Side-chain swaps in a nanobody modelled against a Marinobacter thioesterase

The target is a thioesterase from Marinobacter, possibly one domain of a larger protein.

Target sequence: MTSYITTPIQTRMTDFDAYGHINNVSYVNFLEIARVQSFEEVLQVDLSRYTGLTAKTEISYLRPITRETAIAVNMGVNEIGNKSVNLALEVVDANDHSAVFAKAEIVQVTFDLKTGKPCPHTEEMRGQLEALKNGEADFTQAA

Starting nanobody: QVQLQESGGGLVQAGGSLRLSCAASGNTSGLYVMGWYRQAPGKEREFVAAISRRGSANYADSVKGRFTISRDNAKNTVYLQMNSLKPEDTAVYYCASGMLEYWGQGTQVTVSS

The predicted pose of the binder on its target:
Amino acid sequence: MTSYITTPIQTRMTDFDAYGHINNVSYVNFLEIARVQSFEEVLQVDLSRYTGLTAKTEISYLRPITRETAIAVNMGVNEIGNKSVNLALEVVDANDHSAVFAKAEIVQVTFDLKTGKPCPHTEEMRGQLEALKNGEADFTQAA
Amino acid sequence: QVQLQESGGGLVQAGGSLRLSCAASGNTSGLYVMGWYRQAPGKEREFVAAISRRGSANYADSVKGRFTISRDNAKNTVYLQMNSLKPEDTAVYYCASGMLEYWGQGTQVTVSS
């Protein structure tokens, strides 16, 4: 994954199983945190009007994560549909992004909270998704 | 799992005000969008207002200018200040989160003429 938004993850004691490894449900929570924070904070989507409905999540668990490891989630864009987007996510070592613990794909549908129905991406949202997909802007730069 | 509990409903005269509260408990770390919906008897549930974690707010046209949504992230609580109430605002008001995955039990607001 060459163009992505990075979200650091703070783990909690409840994220670990009896063997000291991150439990499978917590991976889903980490992916959701990264997805929603990326859209609101980096892609600047107004979530009070337009939010993402998860239609599909696929996760491949590659390596266990132990208590000693700082983790982050990288999120990029695979494909952009009219009302949907296929997101590529990786749960990685925060200090070595080549160390991948899990890979995921999430399909989300743009949802208009006012109408209660799916809708096309806004022009601003589509432009941001295309820029992320194509590596056309530095999304890690803060203002 | 998240639990949402509404409070602050009641009977009020037209032109009056009420403030609804919605306290969230449980695993609240993923509560990025919180909102209010309402349902009058015989009608479908309708959007009233939503607020993002960073404070961006949106309103149904029928309440814009009269209602204000706010949130206190430290308390995991969302508020709906309802001013200039009209009889047509009479409904059960529901707090909701995310993509409407979590709902409160509702609180009755009755506006008499």

Numbering runs sequentially along each chain, not by an antibody scheme. The site on the target spans a helical surface bearing Val36 and Glu40, loops around Ser48 and Lys114, and strand residues including Leu53. All structures and outcomes are computational predictions, not assay results. Each variant is compared with the template, the best design so far, and swaps are always in the binder.

The first variant has leucine in place of Ala50 in CDR2, which rests against target Ser48, and tyrosine in place of Met99 in CDR3, which contacts target Leu53. The predicted binding outlook is strongly negative. No reliable complex emerges; either larger side chain may crowd the interface.

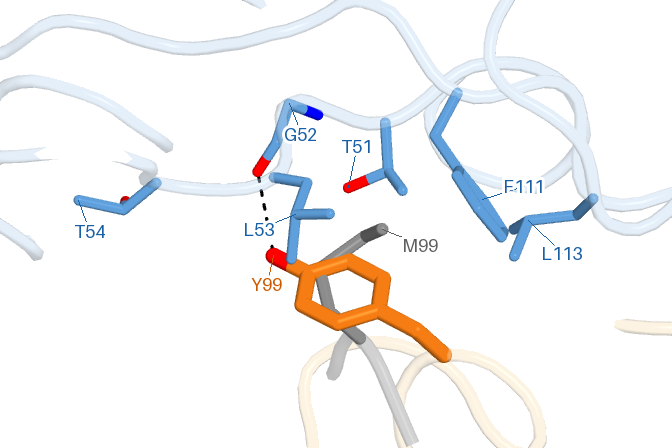
Tyrosine in place of Met99 near target Leu53 and Phe111, with the old side chain gray, the new one orange and target residues blue. Throughout, dashed lines are the polar contacts of just the one model drawn; a bond that most other predictions lack is treated as absent in the text.

The next has arginine in place of Gly30 in CDR1, which has no consistent contact, and threonine in place of Ala57 in CDR2, which grazes target Ser48. Introducing them increases predicted affinity, and this variant becomes the template. Arg30 lies against target Glu32, while the Thr57 backbone hydrogen-bonds to target Ser48. Charge complementarity may help, though either swap could be responsible.

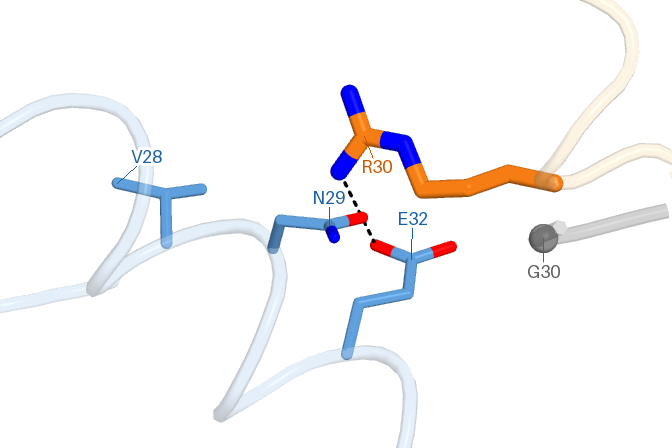
Arginine in place of Gly30, with target Val28, Asn29 and Glu32.

Isoleucine in place of Tyr32, a CDR1 residue touching target Val36, is paired with threonine in place of Gly98, a CDR3 residue skimming target Thr51 and Leu113. The variant is predicted to be a worse binder than the template. Ile32 still meets target Val36, and Thr98 leans on target Leu113, so the contacts offer no clear explanation.

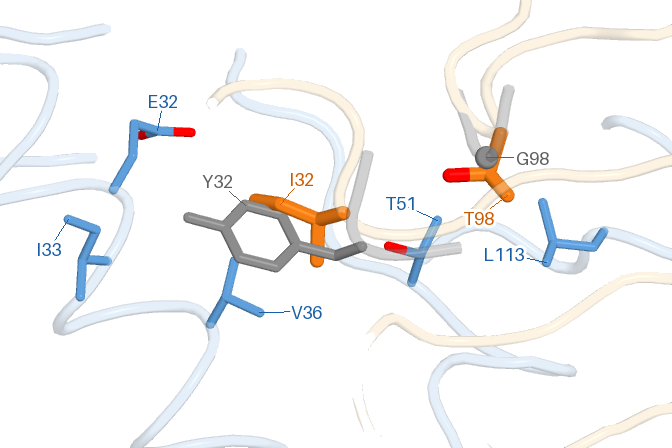
Isoleucine in place of Tyr32 and threonine in place of Gly98, with target Val36, Thr51 and Leu113.

Another variant carries isoleucine in place of Val33 in CDR1, which touches target Leu47, and glutamate in place of Asn58 in CDR2, which lies along target Ser48 and Arg49. The modelled outlook is sharply negative. The packing persists, and Glu58 forms a salt bridge with target Lys114 but sits close to target Asp46. Repulsion between the acids may outweigh the bridge.

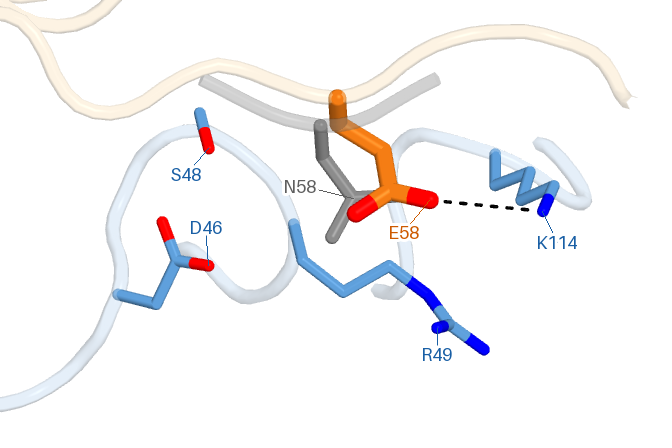
Glutamate in place of Asn58, with target Asp46, Ser48, Arg49 and Lys114.

Within CDR3, alanine in place of Met99, which covers target Thr51, Gly52 and Leu53, accompanies glutamine in place of Glu101, which has no stable partner. Together they raise predicted affinity, and both are carried forward. Ala99 nestles against target Leu53 and Phe111, and Gln101 brushes target Leu53. Target Lys114 trades a salt bridge with binder Asp61 for a hydrogen bond with binder Asn58. A closer hydrophobic fit, the removal of a charge, or both may account for the gain.

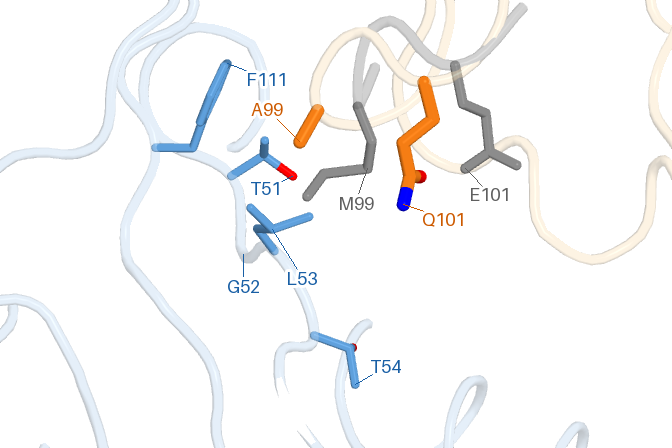
Alanine in place of Met99 and glutamine in place of Glu101, with target Thr51, Gly52, Leu53 and Phe111.

Histidine in place of Asn58, now hydrogen-bonded to target Ser48 and Lys114, comes with glutamine in place of Ala99, which touches target Leu53 and Phe111. This variant is expected to bind far worse than the template. Target Lys114 loses its hydrogen bonds to position 58 and the binder's Tyr59 backbone, and Gln99 misses target Phe111. Either loss could matter.

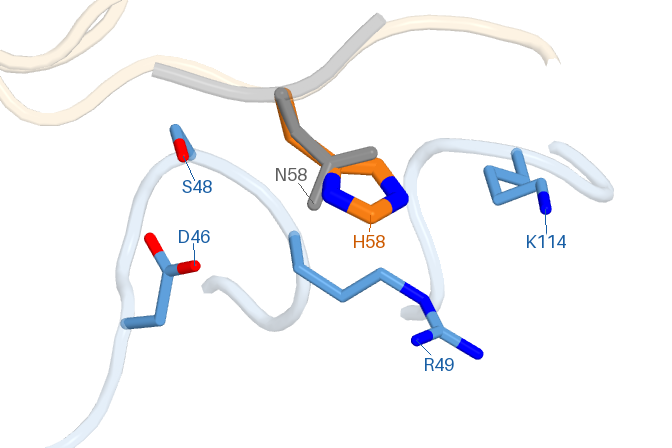
Histidine in place of Asn58, with target Asp46, Ser48, Arg49 and Lys114.

A CDR2 variant has leucine in place of Arg53, which makes no lasting contact, and glycine in place of Asn58, the partner of target Ser48, Arg49 and Lys114. Its predicted outlook is strongly negative. The binder cannot be placed with confidence, plausibly because the Asn58 side chain no longer ties the two target loops together.

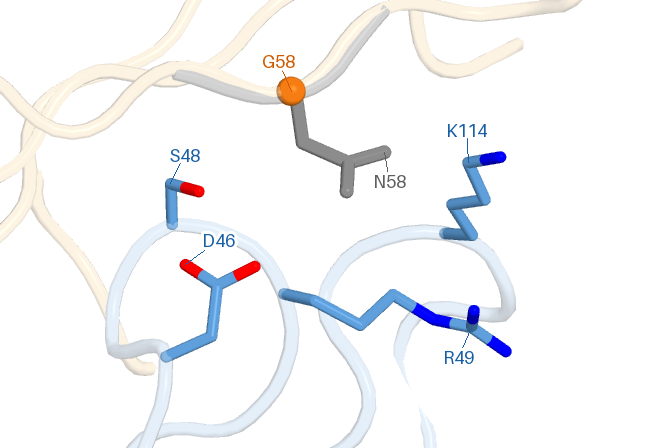
Glycine in place of Asn58, laid onto the template's pose, with target Ser48, Arg49 and Lys114.

Valine in place of Tyr32, which contacts target Val36, is combined with serine in place of Ala50, which contacts target Ser48. Introducing them decreases predicted affinity. Val32 keeps its partner and Ser50 hydrogen-bonds to the target's Ser48 backbone, but binder Asn58 loses its backbone bond to that residue. Packing around target Leu113 also rearranges, suggesting a subtly less favorable seating.

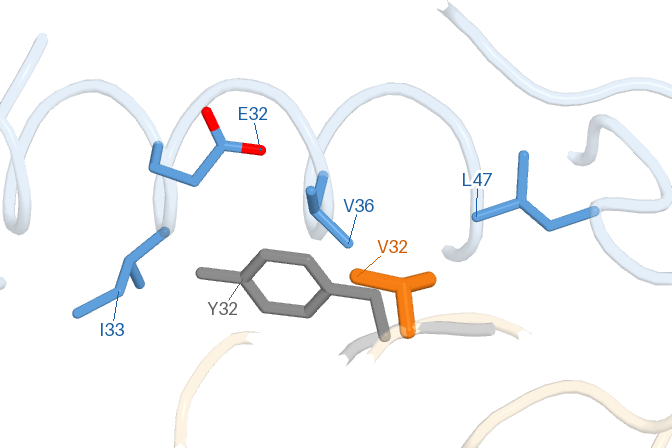
Valine in place of Tyr32, with target Ile33, Val36 and Leu47.

The following variant has leucine in place of Tyr32, beside target Val36, and leucine in place of Gln101, at the edge of target Leu53. It is modelled as a much worse binder than the template. Leu32 retains its contact, but Leu101 finds none, and binder Arg30 and Ala99 lose their packing with target Glu32 and Phe111, respectively. Both loops appear to sit less snugly.

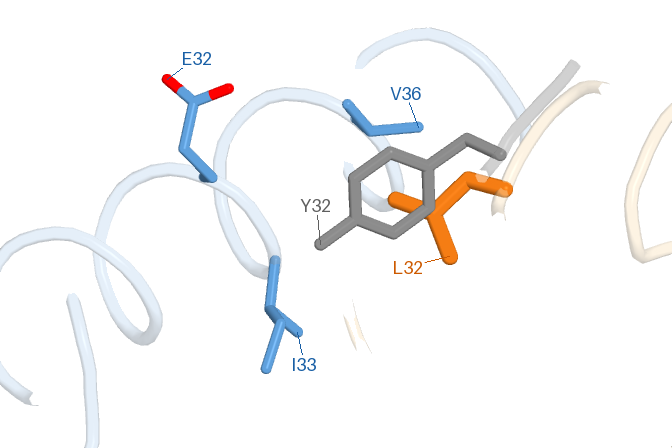
Leucine in place of Tyr32, with target Glu32, Ile33 and Val36.

Proline in place of Ser52, a CDR2 residue hydrogen-bonded to target Glu40, joins arginine in place of Gly98, which lightly touches target Thr51 and Leu113. The computed outlook is heavily negative. No dependable binding geometry results. Proline cannot donate the hydrogen bond, and arginine may be too bulky.

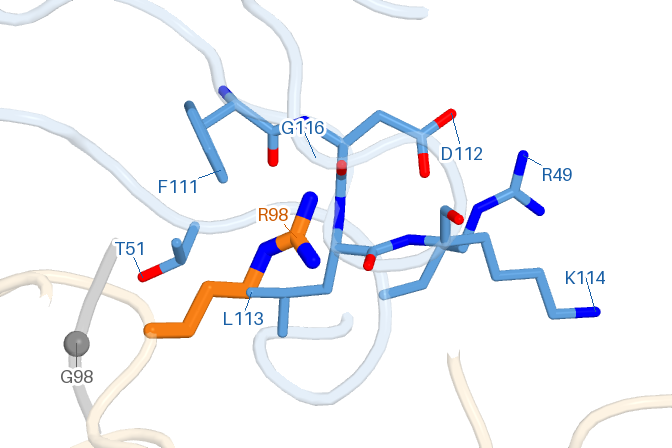
Arginine in place of Gly98, laid onto the template's pose, with target Arg49, Thr51, Leu113 and Lys114.

In CDR1, phenylalanine in place of Ser29, which just reaches target Asn29, accompanies alanine in place of Leu31, which has no regular contact. The pair increases predicted affinity and enters the template. Phe29 spreads over target Arg12, Asn29 and Ile33, while Ala31 remains unengaged. Binder Asn27 gains a hydrogen bond to target Asn29, and binder Tyr32 packs against and hydrogen-bonds to target Glu40, although binder Arg30 stops packing against target Glu32. The added aromatic surface is a plausible, but not isolated, cause.

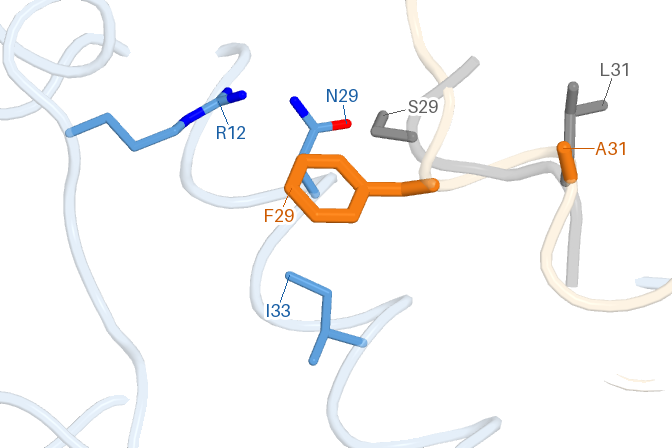
Phenylalanine in place of Ser29 and alanine in place of Leu31, with target Arg12, Asn29 and Ile33.

Leucine in place of Tyr32, now engaging target Val36, Gln37, Glu40 and Leu47, is tested with leucine in place of Gly98, marginally touching target Thr51 and Leu113. The variant is predicted to bind far worse than the template. Leu98 presses on target Leu113, Leu32 loses contact, and the binder shifts, bringing its Arg30 near the like-charged target Arg12. A lost aromatic anchor and added bulk may both contribute.

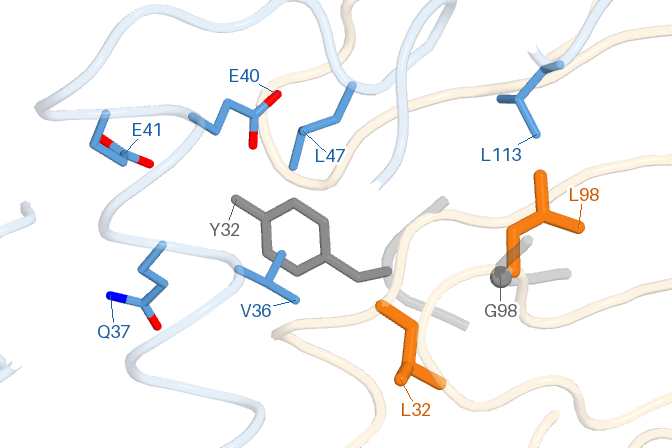
Leucine in place of both Tyr32 and Gly98, with target Val36, Glu40, Leu47 and Leu113.

Methionine in place of Ser52, bonded to target Glu40, is paired with lysine in place of Asn58, bonded to target Ser48 and Lys114. The predicted outlook is strongly negative. The complex has no trustworthy arrangement. Two short polar anchors are gone, and the lysine may be repelled by target Arg49 and Lys114.

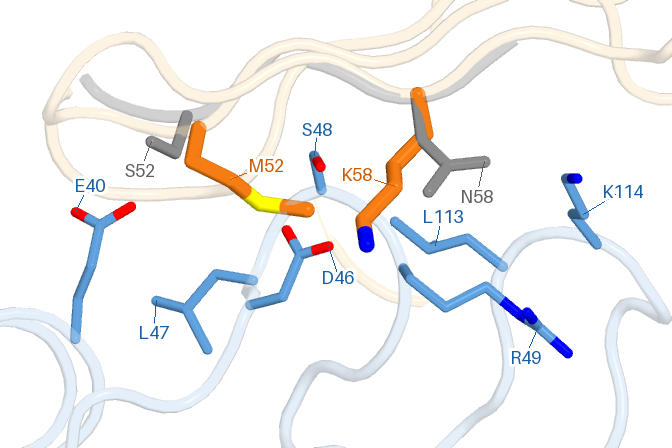
Methionine in place of Ser52 and lysine in place of Asn58, laid onto the template's pose, with target Glu40, Arg49 and Lys114.

Serine in place of Ala50, next to target Ser48, comes with glycine in place of Arg54, a CDR2 residue lying across target Glu40 and Glu41. Introducing them leaves predicted affinity about unchanged, and the template stays. Ser50 hydrogen-bonds to the target's Ser48 backbone, while Gly54 hardly reaches target Glu40. Binder Tyr32 moves its hydrogen bond from target Glu40 to the target's Gly52 backbone. Gains and losses may cancel.

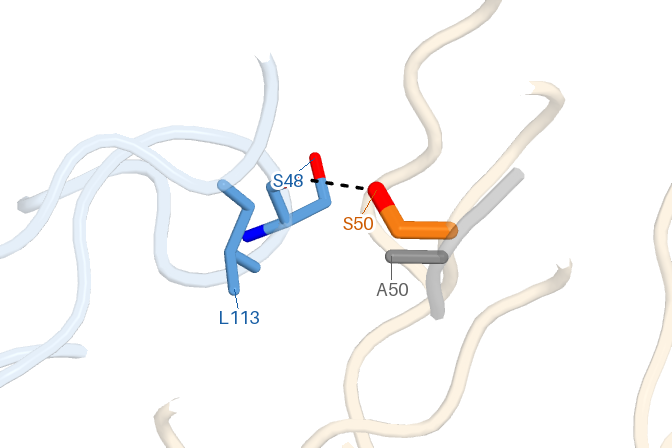
Serine in place of Ala50, with target Ser48 and Leu113.

Proline in place of Ala50, against target Ser48, is combined with glycine in place of Ser52, the hydrogen-bond partner of target Glu40. This variant is expected to be a far worse binder than the template. Pro50 adds contact with target Leu113, but position 52 and binder Tyr32 both lose their bonds to target Glu40, which probably costs more.

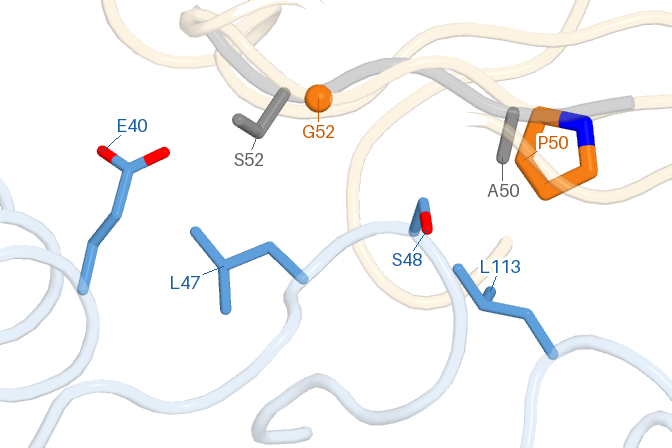
Proline in place of Ala50 and glycine in place of Ser52, with target Glu40, Leu47, Ser48 and Leu113.

The best design overall carries Phe29, Arg30, Ala31, Thr57, Ala99 and Gln101. It is predicted to bind far better than the starting nanobody, with a confidently modelled interface in which its Arg30 forms a salt bridge with target Glu32.

Final nanobody: QVQLQESGGGLVQAGGSLRLSCAASGNTFRAYVMGWYRQAPGKEREFVAAISRRGSTNYADSVKGRFTISRDNAKNTVYLQMNSLKPEDTAVYYCASGALQYWGQGTQVTVSS

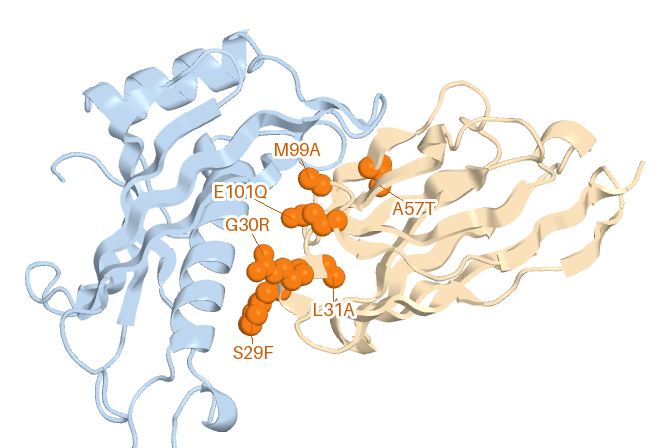
The final complex, with the target pale blue, the binder pale orange and side chains that differ from the start as orange spheres.

With the caveat that every swap is tested in a pair, the predictions favor aromatic and basic side chains in CDR1: Phe29 over target Ile33, Arg30 beside target Glu32, and Tyr32 across target Val36 and Glu40. In CDR2 they favor short polar anchors, Ser52 for target Glu40 and Asn58 for target Ser48 and Lys114, with alanine or serine at binder position 50. In CDR3 they favor Gly98, a small Ala99 against target Leu53 and Phe111, and neutral, polar Gln101. They argue against aliphatic replacements for Tyr32, bulk at binder positions 50, 98 and 99, loss of the Ser52 hydroxyl, and either charge at binder position 58, which sits between acidic and basic target residues.